An arginine in a surface loop is the landmark of our site, offering a binder a positive charge, a long flank to lean against and an accessible backbone. It belongs to a transglutaminase-like domain-containing protein from the Parcubacteria group, and our sequence may cover just one domain.

The target: MPTYPLLPADTWTAQVNPPSLSIHPKKVQTFIRRLLTPVQVQAWLHSLEYNPKDTMHTLPTILRRGRAHCLEAALSAATILEYHGYSPLILDLKSTDRLDHTLFVYQHRGCFGTVGISRDIGLAGRKPVYKNLHALAMSYAAPYIDAEACLTKYGVFDLRRTGVNWRASAKNVWAIEKAIDRVLHRPLRLSRNYIHRWRKKFIAFRREHPTGQPTYFPHQQNWI

The starting design, an 87-residue minibinder: SEERREELRKEFFEDILDLFEQFIFQVEYLVEEFLEALRFSKSAGKDGSSVENAVRFFFDDIEYTTEMFLEDVVFAIKEYLKELRKA

Predicted structure:
Amino acid sequence: MPTYPLLPADTWTAQVNPPSLSIHPKKVQTFIRRLLTPVQVQAWLHSLEYNPKDTMHTLPTILRRGRAHCLEAALSAATILEYHGYSPLILDLKSTDRLDHTLFVYQHRGCFGTVGISRDIGLAGRKPVYKNLHALAMSYAAPYIDAEACLTKYGVFDLRRTGVNWRASAKNVWAIEKAIDRVLHRPLRLSRNYIHRWRKKFIAFRREHPTGQPTYFPHQQNWI
Amino acid sequence: SEERREELRKEFFEDILDLFEQFIFQVEYLVEEFLEALRFSKSAGKDGSSVENAVRFFFDDIEYTTEMFLEDVVFAIKEYLKELRKA
Repeated sequence: MPTYPLLPADTWTAQVNPPSLSIHPKKVQTFIRRLLTPVQVQAWLHSLEYNPKDTMHTLPTILRRGRAHCLEAALSAATILEYHGYSPLILDLKSTDRLDHTLFVYQHRGCFGTVGISRDIGLAGRKPVYKNLHALAMSYAAPYIDAEACLTKYGVFDLRRTGVNWRASAKNVWAIEKAIDRVLHRPLRLSRNYIHRWRKKFIAFRREHPTGQPTYFPHQQNWI
Repeated sequence: SEERREELRKEFFEDILDLFEQFIFQVEYLVEEFLEALRFSKSAGKDGSSVENAVRFFFDDIEYTTEMFLEDVVFAIKEYLKELRKA
């Protein structure tokens, strides 16, 4: 099903034309050639330490340092998978606390999936089992709810529309955040009862487990 | 134990009501997307096959959303039964 009016319908199936691999150092080129699929990239991302610092690194720096936050991971996934036929698209999830969560988003056999990382395992990637983008975004709604936050809207950004070197820049690519904020976002409608239910579960869980990962979510078989 | 069972029944009822309310919001979203697809088809001067595709996609999405709702209800029932055994 096409995604009205976020992106043209053929965005997900159009042939991609990344620049020559020669723009990357040899070690990065070898790495890109070895990671062929979203599942392989997700496994690599899980091996990284989470980056708590306010940086905006690209793939070469992330490989050297072994750490990434959610957007840095999404940029790395997009850079790698563009060479394997995936359009370099980012799913952006906005919340009431104005913190973004971002993931690489792709389509496989007509269904949408993601690749990415977070401090919270429930906010990492998804198998391509979601029939539309709204359903994919909704799969993050419950895991995102804590004592104060909830998701409010989602959008998709095409990295090819930015003027910065998101693939290989040695410098922080700060402009990407602003570019993502400017795309059309569609609302996620969460009822007050839905938010209250999950928030109550979170508060109860945190009382018994101050630092653990919540375990009470449905559909965890779809998490990667 | 009897107080715990009453708490579980209330919580289960609230969970079921929440699932219905959220399902309604999902349907509202799908109706809005359908109406936008119809407006886009008319603006672009598209023929009847574009309208037929929009209708088919809408029904496919309703079916999918209903299936996910039913899976959520089954999950809620199973969790309630697990907690009831502990009480």

That arginine is the target's R189. The binder's first helix runs past it toward target residues N193 and R197, while the second lies near the target's K131 and H219. Every verdict on binding here comes from evaluating a predicted structure, so both structures and outcomes are computed rather than measured. Each mutant changes the binder and is compared with the parent sequence, the best design up to that point.

We begin with E33M, which ranks lower. In the parent, this first-helix glutamate only grazes the target's M1, Y4 and R186, and the mutant cannot be placed reliably. A negative charge near R186 may be useful even without close contact.

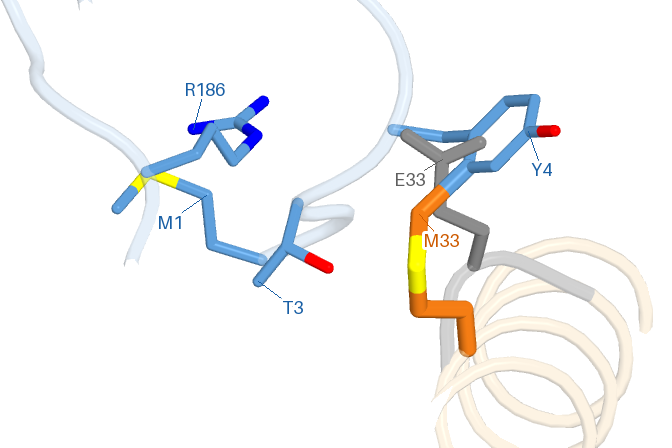
E33M beside target residues M1, Y4 and R186, with the old side chain gray, the new one orange and the target's residues blue. Each close-up shows one of several predicted models, with close polar atoms joined by dashes; only those that persist from model to model count as bonds in the text.

With E21D, the modelled interaction gets much weaker. The first-helix glutamate rests against the target's S191 and hydrogen bonds to N193. Aspartate keeps the charge but is a carbon shorter, so it plausibly falls short, although the mutant's placement is too uncertain to confirm that.

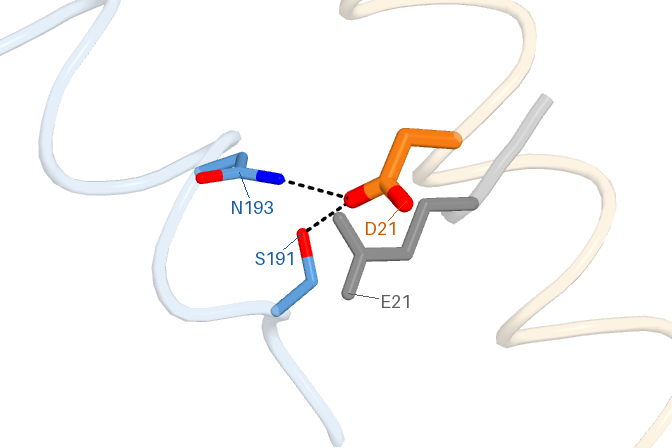
E21D with the target's S191 and N193.

E21K, at the same position, is predicted to be harmful, again without a dependable binding arrangement. Lysine has length, but its positive tip cannot accept a hydrogen bond. Together, these mutants suggest that the target's S191 and N193 suit both the reach and the carboxylate of glutamate.

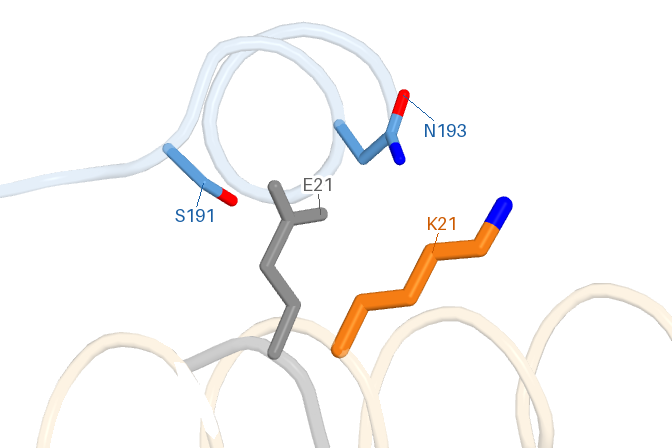
E21K alongside target residues S191 and N193.

Next door, Q22H is expected to reduce affinity sharply. The glutamine hydrogen bonds to the target backbone at R189 and S191 while lying against L190 and Y194. The mutant's position is unresolved, but a rigid ring probably cannot reproduce the geometry of that flexible amide.

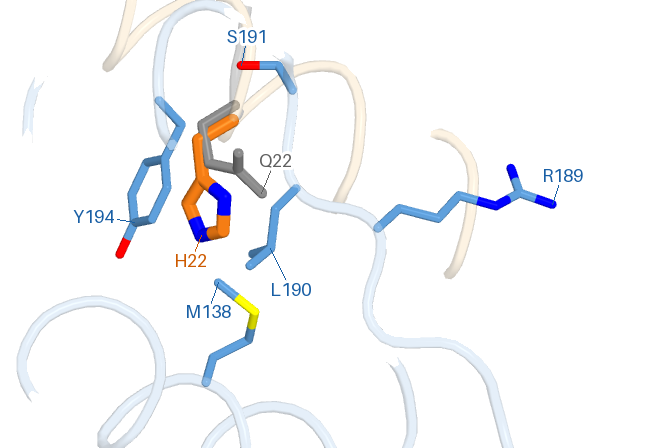
Q22H, overlaid on the parent's pose, with target residues R189, L190, S191 and Y194.

A37V ranks lower. This alanine, far along the first helix, sits against the target's Y4. Valine may be too bulky there, and its branching suits a helix less well, though we have no trustworthy model of its contacts.

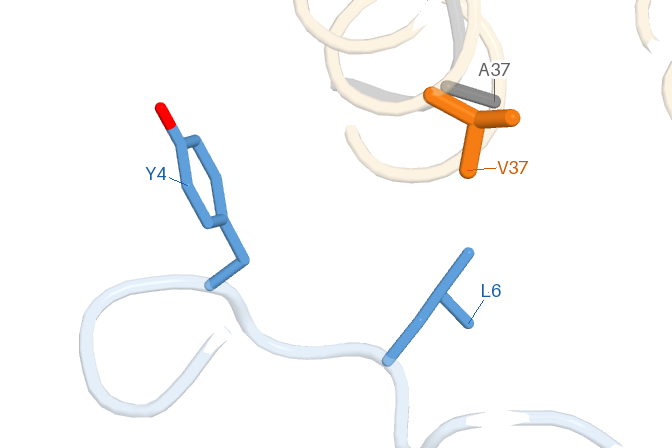
A37V near the target's Y4 and L6.

On the second helix, D60N is predicted to be deleterious. The aspartate only brushes the target's K131, and the mutant finds no convincing placement. Asparagine is similar in shape but uncharged, so the cost may lie in lost attraction to the lysine.

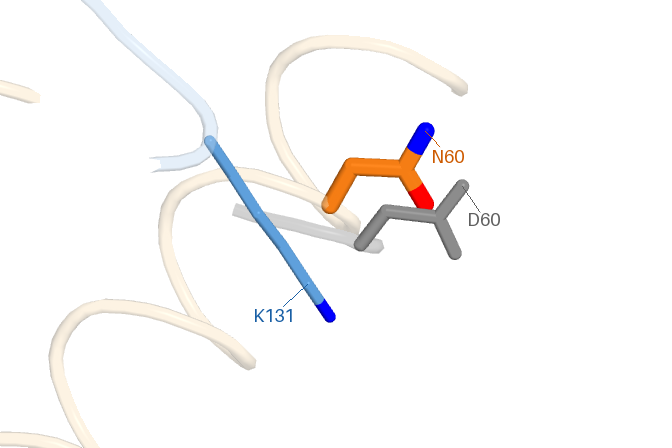
D60N with target residue K131.

For L19Y, the modelled interaction weakens greatly. This first-helix leucine has only marginal contact with the target's R197, which does not explain so large an effect. Tyrosine could crowd the interface or disturb the binder's own core, but the mutant's model is too uncertain to say.

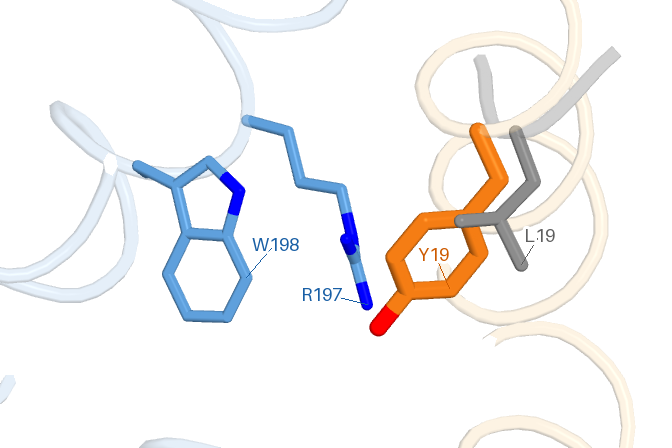
L19Y, laid onto the parent's pose, beside the target's R197 and W198.

D72Q is predicted to be harmful. The second-helix aspartate hydrogen bonds to the target's H219, and with glutamine no reliable complex emerges. A longer, neutral side chain may be a poorer partner for that histidine.

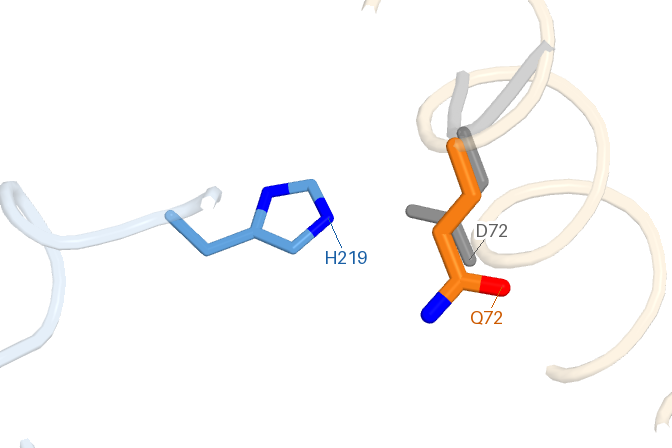
D72Q with the target's H219.

D18A is expected to enhance affinity substantially. The first-helix aspartate lay against the target's N193, and alanine touches both N193 and R197. Elsewhere, binder D15 gains a salt bridge to target K201, and binder Y64 gains contact with target A135 and a hydrogen bond to the K131 backbone, while binder E28 loses its salt bridge to R189. A small, helix-favoring residue probably lets the surfaces settle together without burying a charge. We carry D18A forward in the parent sequence.

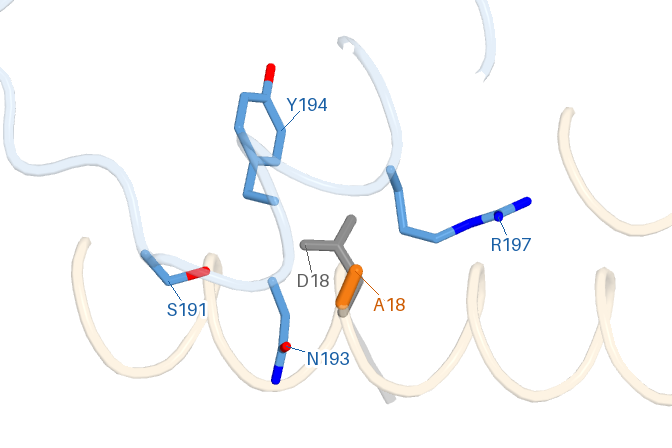
D18A among target residues S191, N193, Y194 and R197.

Against this parent, Y64N ranks lower. The second-helix tyrosine contacts the target's K131 and A135. Asparagine still touches both, and trades the hydrogen bond to the K131 backbone for one to N132. But the first helix loses several contacts, including binder E21's hydrogen bond to target S191, suggesting that the large ring helps seat the whole binder.

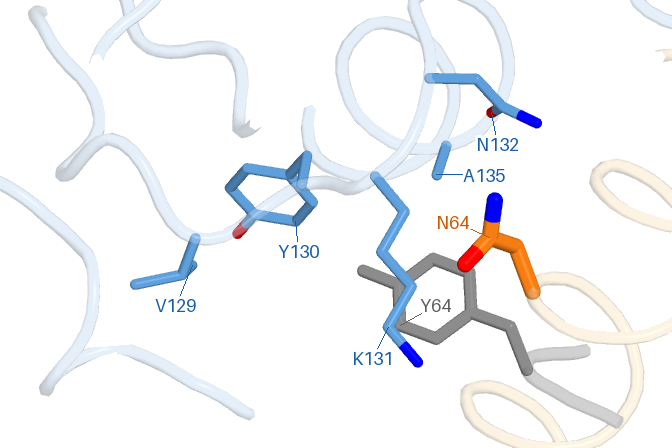
Y64N with the target's K131, N132 and A135.

With E33W, the modelled interaction gets weaker. In the current parent, E33 forms a salt bridge with the target's R186. Tryptophan lies against Y4 and R186 but cannot pair with the charge. As with methionine, nonpolar bulk seems a poor substitute for the carboxylate.

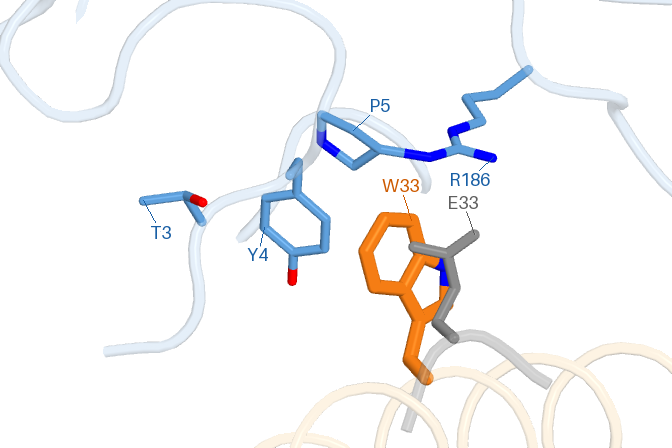
E33W beside target residues Y4 and R186.

Q26N is predicted to be beneficial. Shortening this first-helix amide moves its contact from the target's M138 to H134. Binder Q22 now reaches M138, binder Y29 hydrogen bonds to target R186, and binder Y64 meets target Y130. The shorter side chain may leave its neighbors room to fit more closely. The parent sequence becomes D18A/Q26N.

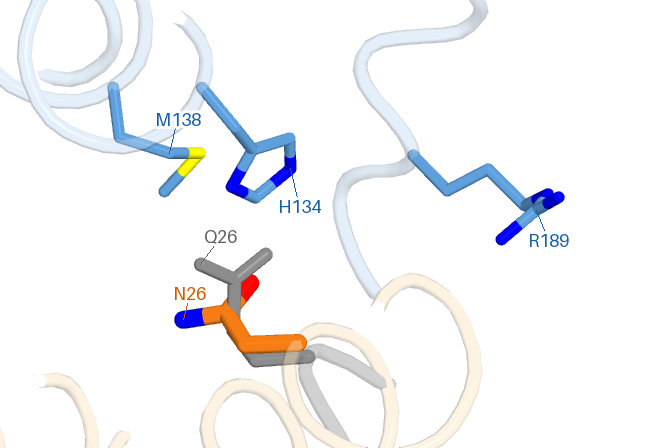
Q26N with the target's H134, M138 and R189.

A76D is predicted to be neutral. The second-helix alanine has no consistent target contact, whereas aspartate forms a salt bridge with the target's R197. However, binder D15 loses its bridge to target K201, so one charge pair may simply offset another.

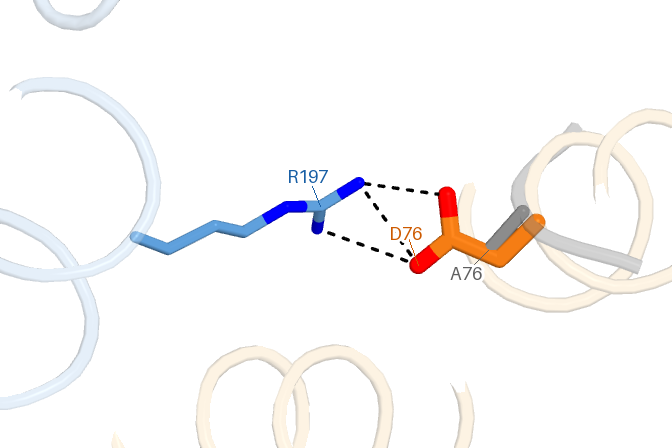
A76D near target residue R197.

Y64F ranks about level with the parent. Removing the hydroxyl gives up hydrogen bonds to the target backbone at V129 and K131, but the ring still covers Y130, K131 and A135 and also touches V129. Set beside the asparagine mutant, this suggests that the ring matters more than its hydroxyl.

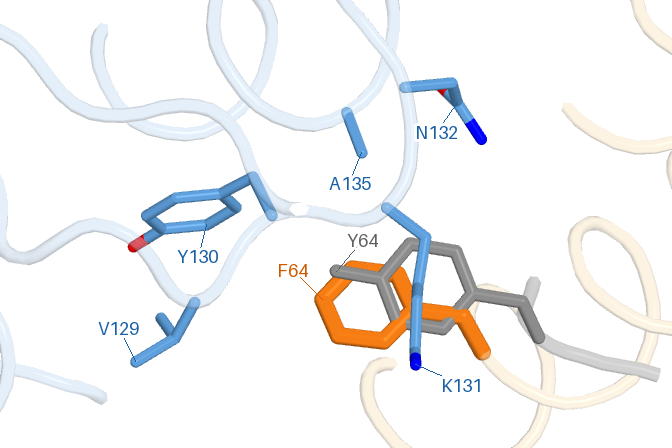
Y64F among the target's V129, Y130, K131 and A135.

L30Y leaves the modelled interaction essentially unchanged. The first-helix leucine makes no lasting contact with the target, while tyrosine touches and hydrogen bonds to the target's N132 and H134. Binder A37 loses contact with target Y4, and the new bonds may do little more than replace bonds to water.

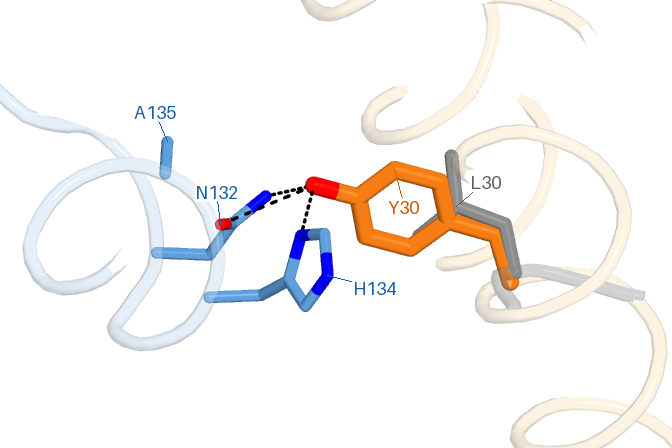
L30Y with target residues N132 and H134.

F75L is predicted to be harmless. On the second helix, phenylalanine leans on the target's F217 and P218, whereas leucine only skims P218 and H219. Some contacts elsewhere are exchanged, and this aromatic patch appears to contribute little overall.

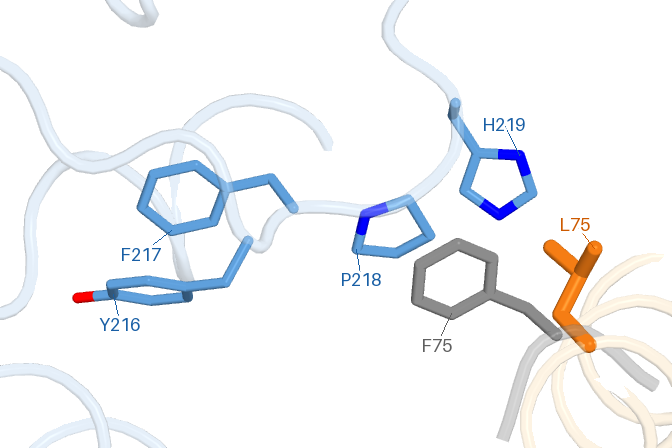
F75L beside the target's F217, P218 and H219.

E28D is expected to leave affinity about the same. In this parent, the first-helix glutamate has no persistent partner on the target, and aspartate just grazes the target's R189. Unlike position 21, this position seems to have no close fit for shortening to disrupt.

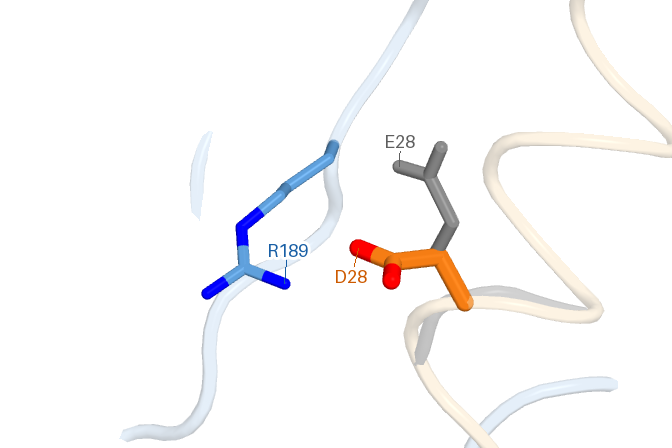
E28D with target residue R189.

Y29D is predicted to be neutral. The first-helix tyrosine lies against the target's H134, R186 and P187 and hydrogen bonds to Y154 and R186. Aspartate instead forms a salt bridge with R189 and hydrogen bonds to its backbone and to H134. Binder E33 also swaps its bridge to target R186 for a hydrogen bond to Y154. Quite different networks appear to serve about equally well.

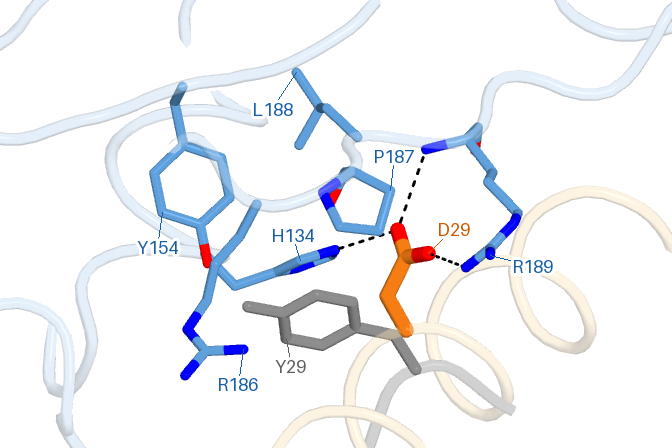
Y29D among target residues H134, Y154, R186, P187 and R189.

The best design overall is D18A/Q26N, which ranks far higher than the start and has a confidently predicted interface.

Its sequence: SEERREELRKEFFEDILALFEQFIFNVEYLVEEFLEALRFSKSAGKDGSSVENAVRFFFDDIEYTTEMFLEDVVFAIKEYLKELRKA

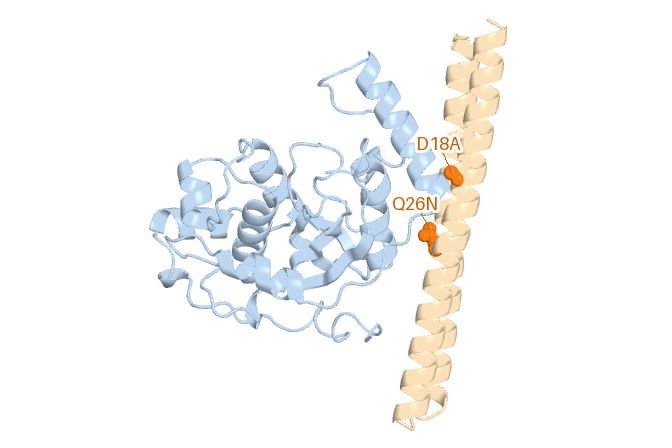
The whole final complex, with the target pale blue, the binder pale orange and the side chains that differ from the start as orange spheres.

So what does this target want? The predictions favor a first helix with a small residue, alanine, at position 18, glutamate at 21 for the target's S191 and N193, and glutamine at 22 for the loop backbone. They prefer the shorter amide at 26, beside target H134, and retain alanine at 37. Binder F25 lies along target R189 to S191, though no mutant tests it. Acids meet the target's positive charges, with binder D15 pairing with R197 and K201, E32 with R189, and E33 with R186.

On the second helix, the predictions favor an aromatic ring at 64 and aspartates at 60 and 72. Binder positions 28, 29, 30, 75 and 76 tolerate the alternatives tried. The models argue against shortening E21 or reversing its charge, removing the charge at 33, 60 or 72, putting rings at 19 or 22, and enlarging A37. Here, an added salt bridge or hydrogen bond does not guarantee a predicted gain, and the changes we keep both make a side chain smaller.